Side-chain replacements in a nanobody against an HTH iclR-type domain-containing protein

The target is an HTH iclR-type domain-containing protein from Alphaproteobacteria.

Target sequence, possibly a single domain: MRDILRSVLLSTARSGRTLTYAELAKQLALQPPHTIHRAGLLLEDLMRDQEAKAEPQLASFVVSRARAGLPTPGFFMLMRELGLYDGPDMGTEARELVEDERARCAQWI

Starting nanobody (VHH), numbered sequentially along the chain: QVQLVESGGGLVQAGGSLRLSCAASGLTGSRVAVAWFRRAPGKEREFVAAILWRGSSTYYADSVKGRFTISRDHAKNTVSLQMNSLRPEDTAVYYCAAALYLSRKTVPEPDAYDYWGQGTRVTVSA

The predicted pose of the binder on its target:
């Protein structure tokens, strides 16, 4: 599952697009129930793995429509837990975090 | 434009304490790190400690753990290194450095740091 998740997000990053959590769950072919929640858990696993490998966060390309194209609060909570960010999960600082991470992924790929 | 200015160096007896400061301006971005490196005469730069500019993570070289504390002062835009229980082998020029993008794996690597201060000399006498 992790390899499929990486492949989907690498393709997304190369295209310059983003995915919603629902779209990601569909591309991962997750079966009911709770597919969006389970996609979120897979993303958190990937985030921990990427940080351990000194890789930028592909999860920055997965967004919530309700948040004007930002990841869910869970993304920011995990970044804070990892000690990488201490700011809010909305507004200018949050958007800068996400845009910086996406740019770093584009350079890394 | 990024500027890093160190201060607080000097002469101190072994067992004493000293506090270094790095005034940082122009740092932008969400994963910026500020670190202290040191260079003893005739040696290569050695990692001392690092802190995320906008995060909570701190990192220490094994040789200074428990004796040195790195901290950030939001109000003053400074990063400080409190050095306690100083030893003669801590004698070096101490440099403040900044990385525009911190990776945990590259924290101790001088080449990961994009900007460097001029250095402040610390001498620890026996």
């Amino acid at each position: 599952m992790r390899d499929i998740l990486r492949s989907v997000l690498l393709s997304t990053a190369r295209s310059g697009r983003t995915l919603t959590y629902a779209e990601l769950a569909k591309q991962l072919a997750l079966q009911p129930p709770h597919t969006i929640h389970r996609a979120g858990l897979l993303l958190e696993d990937l985030m921990r793995d990427q940080e351990a490998k000194a890789e930028p966060q592909l999860a920055s390309f997965v967004v919530s429509r309700a948040r004007a194209g930002l990841p869910t609060p869970g993304f920011f909570m995990l970044m804070r837990e990892l000690g990488l960010y201490d700011g809010p999960d909305m507004g200018t600082e949050a958007r800068e975090l996400v845009e910086d991470e996406r740019a770093r992924c584009a350079q890394w790929i | 434009q990024v500027q890093l200015v160190e201060s607080g160096g000097g002469l101190v007896q072994a067992g004493g304490s000293l506090r270094l400061s790095c005034a940082a301006s122009g740092l932008t971005g969400s994963r910026v790190a500020v670190a202290w490196f040191r260079r003893a005469p005739g040696k290569e730069r050695e990692f001392v400690a690092a802190i995320l500019w906008r995060g909570s993570s701190t990192y220490y070289a094994d040789s200074v753990k428990g004796r040195f504390t790195i901290s950030r002062d939001h109000a003053k835009n400074t990063v400080s290194l409190q050095m306690n229980s100083l030893r003669p082998e801590d004698t070096a020029v101490y440099y403040c450095a900044a990385a525009l993008y911190l990776s945990r794996k590259t924290v101790p690597e001088p080449d990961a740091y994009d900007y460097w201060g001029q250095g402040t000399r610390v001498t620890v006498s026996a």

All structures and effects on binding described here are a prediction model's presumably reasonable guesses, and none has been measured.

The first mutant carries Lys105→Asp, which reverses a charge in the binder's CDR3. The parent, meaning the best design so far, is the starting nanobody, and it has no reliable placement on the target from which to read the lysine's contacts. Predicted binding is weaker. The mutant cannot be placed either, so no contact explains the loss.

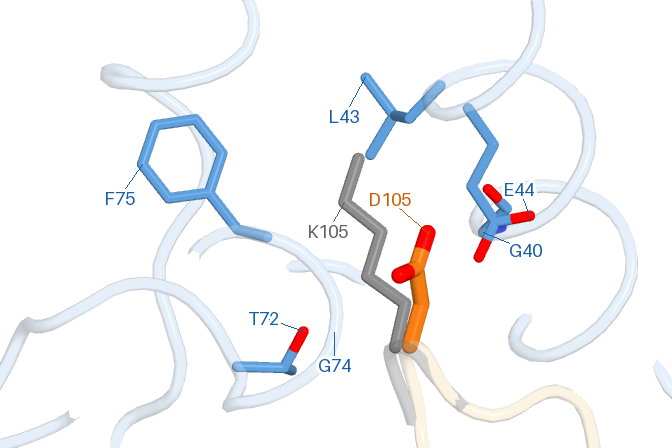
Lys105→Asp near target Leu43, Glu44 and Phe75, with the old binder laid onto the new pose, the old side chain gray, the new one orange and target residues blue. The close-ups each come from a single predicted structure, whose polar contacts are dashed; the text follows the consensus of the predictions, so the two can differ.

Tyr101→Asn trades a CDR3 aromatic ring, whose partners are undefined, for a small amide. Predicted affinity falls. The ring may offer useful surface, though the binding mode remains uncertain.

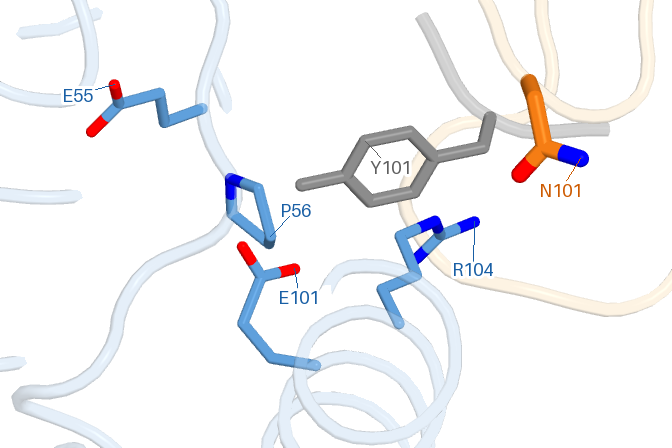
Tyr101→Asn with target Glu55, Pro56, Glu101 and Arg104.

In the same loop, Arg104→Met keeps a long, flexible side chain but removes its positive charge. The predicted effect is negative, and no dependable contacts emerge to show why.

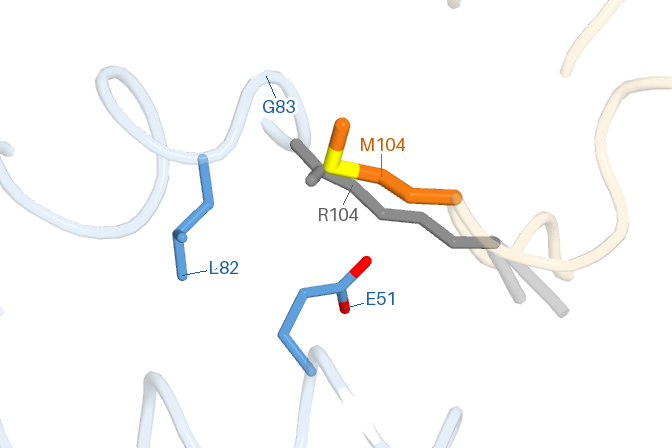
Arg104→Met with target Glu51, Leu82 and Gly83.

Leu52→Thr puts a smaller, more polar residue in the binder's CDR2. This is predicted to destabilize the complex. Lost hydrophobic surface is a possible cause, inferred from the chemistry alone.

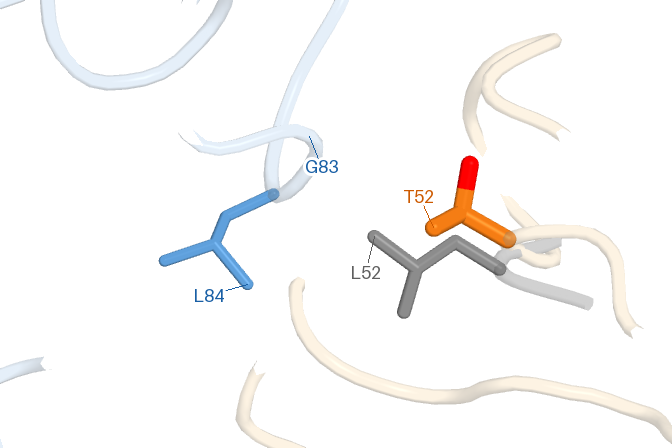
Leu52→Thr beside target Gly83 and Leu84.

Back in CDR3, Arg104→Tyr offers a neutral ring that can still form hydrogen bonds. Predicted binding weakens, and the docking stays unresolved. Since neither methionine nor tyrosine stands in for arginine, its charged guanidinium group may matter.

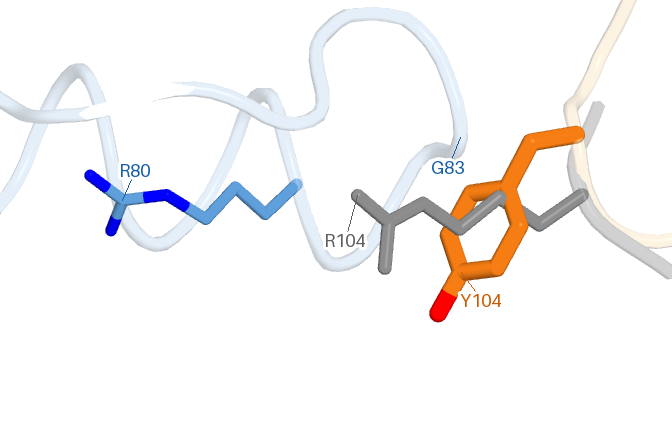
Arg104→Tyr near target Arg80 and Gly83, with the old binder laid onto the new pose.

Leu52→Phe keeps this CDR2 position hydrophobic while enlarging it. Predicted affinity drops. No trustworthy contacts are available, but hydrophobicity alone does not seem to be enough here.

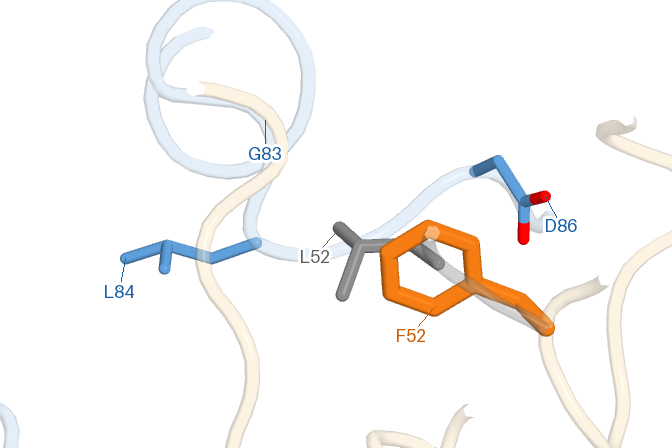
Leu52→Phe with target Gly83, Leu84 and Asp86.

In CDR1, Arg31→Tyr exchanges another of the binder's positive charges for an aromatic ring. The replacement is predicted to destabilize the complex, whose geometry is too uncertain to supply a reason.

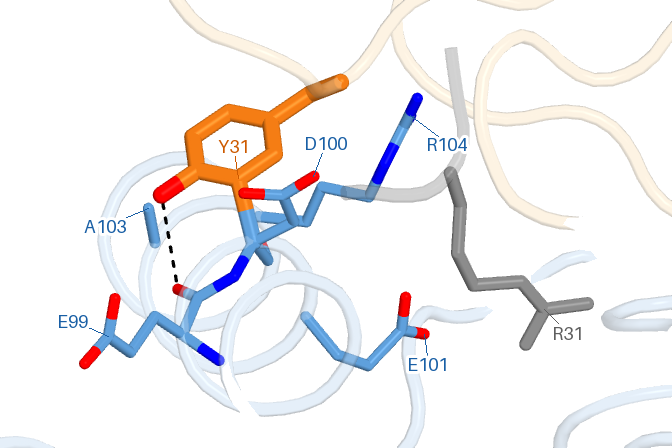
Arg31→Tyr near target Asp100, Glu101 and Arg104, with the old binder superimposed on the new pose.

Tyr101→His retains a ring in CDR3, although a smaller and more polar one. The predicted effect is negative, again without a settled binding mode. Together with the asparagine mutant, this suggests that tyrosine's reach or its hydroxyl is useful.

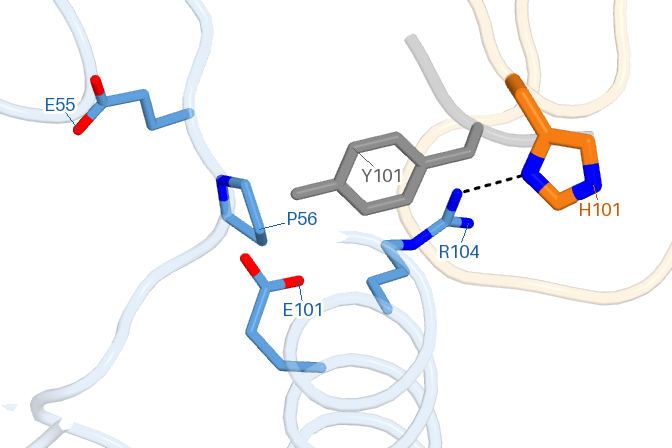
Tyr101→His with target Glu55, Pro56, Glu101 and Arg104.

Leu52→Trp brings the largest aromatic side chain into CDR2. Predicted binding is weaker than the parent's. Threonine, phenylalanine and tryptophan all trail leucine, which hints at a preference for a medium-sized aliphatic residue, though none of these structures is firm enough to confirm it.

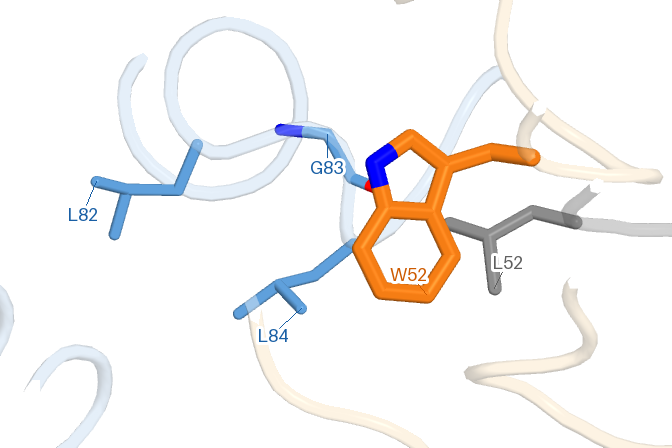
Leu52→Trp beside target Leu82, Gly83 and Leu84.

Glu109→Leu removes a negative charge farther along CDR3. Predicted affinity is about unchanged, and the nanobody still finds no definite position on the target. The parent keeps its glutamate.

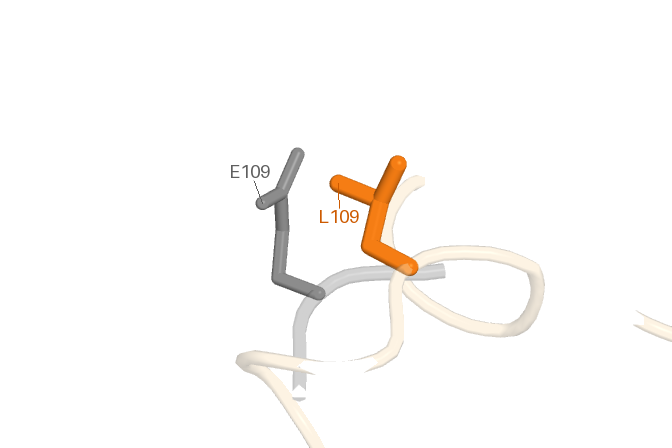
Glu109→Leu, with no target residue close enough to draw.

Arg54→Tyr replaces a flexible, positive CDR2 side chain with a neutral ring. Predicted affinity falls. The charge may be useful, but neither design can be placed well enough to identify a partner.

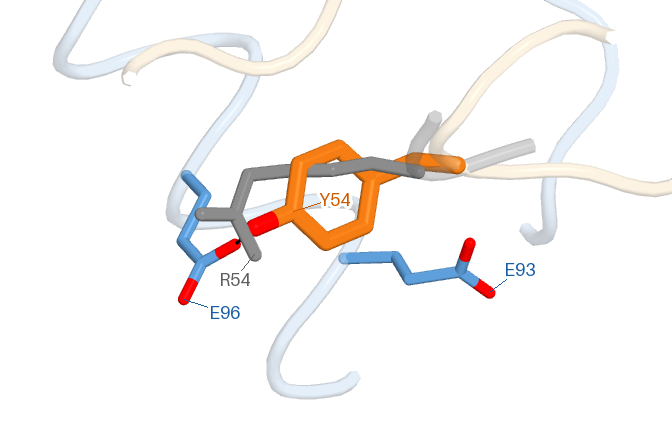
Arg54→Tyr near target Glu93 and Glu96, with the old binder laid onto the new pose.

Arg31→Val makes this CDR1 residue short and nonpolar. The predicted effect is negative, and the contacts remain undefined. With both a large and a small neutral residue doing worse, arginine's charge or long reach is plausibly what counts.

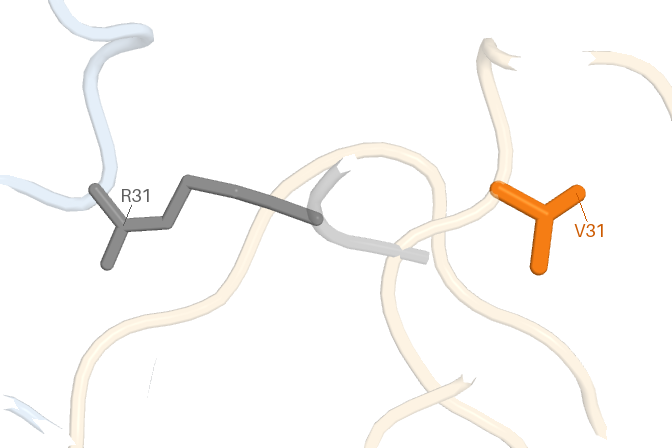
Arg31→Val, with the old binder superimposed on the new pose and no target residue near enough to show.

Ser103→Phe swaps a small polar CDR3 residue, which has no assignable contacts, for a hydrophobic ring. Predicted binding is far stronger, and this mutant becomes the parent. The nanobody now takes up a defined position, with Phe103 lying against target Ala54, Glu55 and Pro56. Alanine, proline and the methylene groups of glutamate offer nonpolar surface, and the ring probably anchors CDR3 by covering this target loop as serine could not.

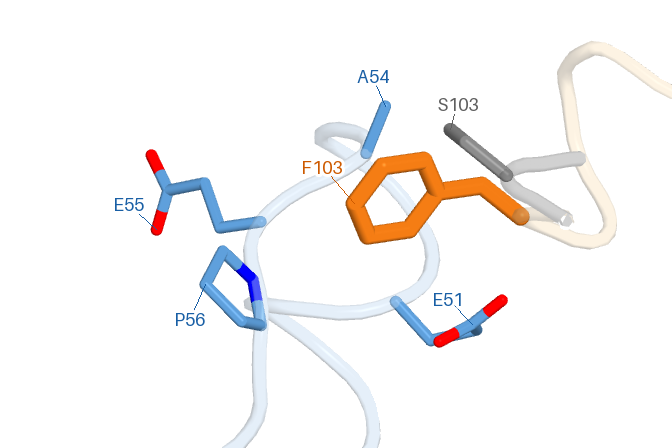
Ser103→Phe with target Glu51, Ala54, Glu55 and Pro56.

Tyr101→Asp is made in this new parent, where the binder's tyrosine hydrogen-bonds to target Glu101 and rests against both that residue and target Arg104. The replacement is predicted to destabilize the complex greatly. The mutant no longer docks reliably. Aspartate probably gives up the ring's packing against the target helix while bringing a negative charge close to a glutamate. Repulsion is unlikely to be the whole story, because asparagine and histidine also do worse than tyrosine in the starting nanobody.

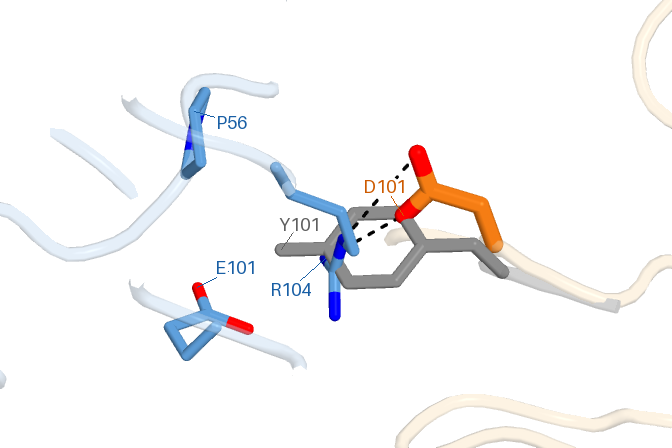
Tyr101→Asp with target Pro56, Glu101 and Arg104.

Ala99→Leu enlarges a residue at the base of CDR3 that makes no lasting contact with the target. Predicted affinity rises sharply, and Leu99 is carried forward with Phe103. The leucine has no persistent target contact either, but the interface shifts elsewhere. Binder Arg31 gains packing against target Met79 and Leu97, and binder Leu52 against target Tyr85, while binder Ser57 loses its contact with target Gly83. The benefit therefore appears indirect, perhaps because leucine fills space within the nanobody and supports its loops in a better-fitting arrangement.

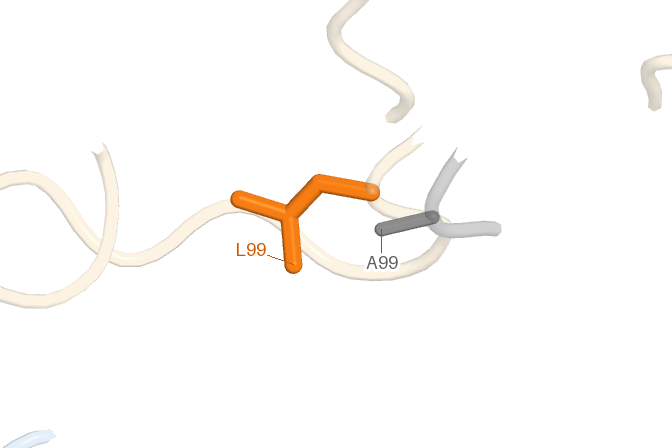
Ala99→Leu, with no target residue close enough to draw.

Arg54→Tyr returns, now in a parent whose arginine forms a salt bridge with target Glu96. Predicted binding is much weaker. The mutant has no dependable placement, so tyrosine's contacts cannot be read. A neutral ring cannot reproduce the ion pair, and its loss is the likely cause, in line with the earlier result for this replacement.

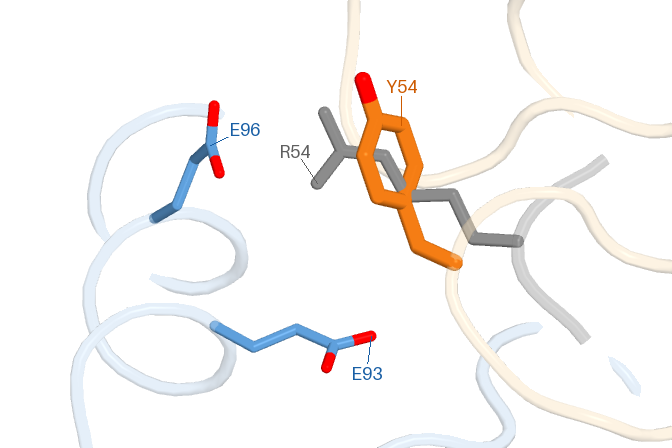
Arg54→Tyr with target Glu93 and Glu96.

Glu109→Leu is also repeated in this parent, where the glutamate has no consistent partner on the target. The predicted effect is roughly neutral, and the replacement is not kept. Leucine likewise stays out of regular contact. Elsewhere, binder Arg54 gains a salt bridge to target Glu93 and binder Phe103 meets target Glu51, while binder Arg31 loses packing against target Met79 and Glu101, and binder Leu52 against target Asp86. These shifts may offset one another or simply matter little.

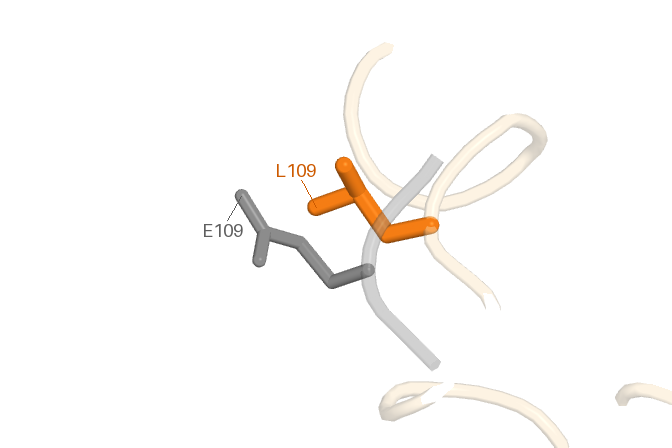
Glu109→Leu, with no target residue near enough to show.

Ser57→His alters a CDR2 residue that hydrogen-bonds to target Asp86 through its backbone and its side chain. Predicted affinity falls steeply, so the parent stands. Histidine keeps both kinds of hydrogen bond and adds packing against target Arg80 and Asp86, while binder Arg31 loses its packing against target Glu101. These contacts do not explain so large a drop, since the Glu109→Leu mutant loses that same packing with little net effect. The bulkier ring may simply be harder to accommodate beside the target loop.

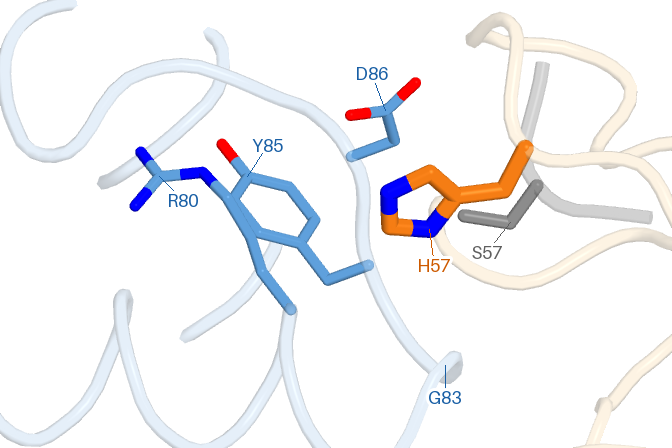
Ser57→His with target Arg80, Gly83, Tyr85 and Asp86.

The best design overall is Ala99→Leu/Ser103→Phe. Its predicted binding is far stronger than the starting nanobody's, although its interface is modelled with only moderate confidence.

Final sequence: QVQLVESGGGLVQAGGSLRLSCAASGLTGSRVAVAWFRRAPGKEREFVAAILWRGSSTYYADSVKGRFTISRDHAKNTVSLQMNSLRPEDTAVYYCAALLYLFRKTVPEPDAYDYWGQGTRVTVSA

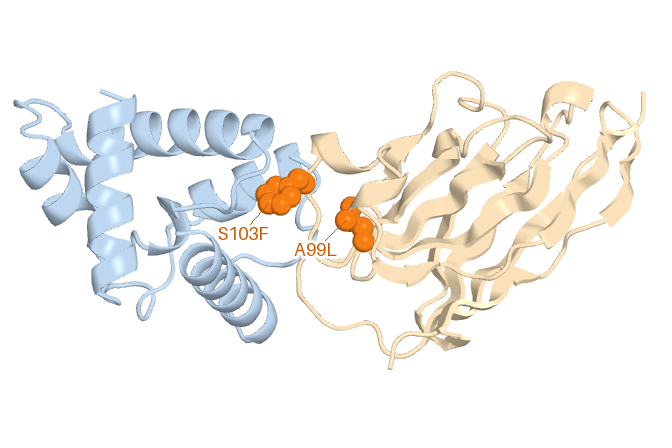
The whole final complex, with the target pale blue, the binder pale orange and the changed side chains, Leu99 and Phe103, as orange spheres.

Against this target, the predictions favor added hydrophobic bulk at particular places in CDR3. Phenylalanine at binder position 103 covers target Ala54 and Glu55 in the final complex, while leucine at 99 seems to help from behind the interface. The binder's Tyr101 is best kept for its hydrogen bond to target Glu101 and its packing against target Arg104. So is the binder's own Arg104, whose side chain hydrogen-bonds to the backbone of target Glu81 and Leu82, and its Lys105, which reaches the backbone of target Ala52.

In the other loops, the predictions favor positive side chains facing the target's acidic helices, with binder Arg31 bridging to target Glu51 and Glu101 and binder Arg54 to target Glu96. Along the target loop from Leu84 to Asp86, they prefer a medium-sized aliphatic residue at binder position 52 and a small hydrogen-bonding one at 57. Binder Ser30, Ser56, Tyr59 and Leu102 also contact the target, at Asp100, Asp86, Gly83 and Leu84 respectively, but no mutant tests their importance.

The replacements to avoid, on these predictions, are those that remove the binder's positive charge at 31, 54, 104 or 105, shrink Tyr101, make Leu52 polar or aromatic, or put a ring such as histidine at 57. The evidence is firmest for positions 54, 57 and 101, which are tested in a parent with a defined binding mode.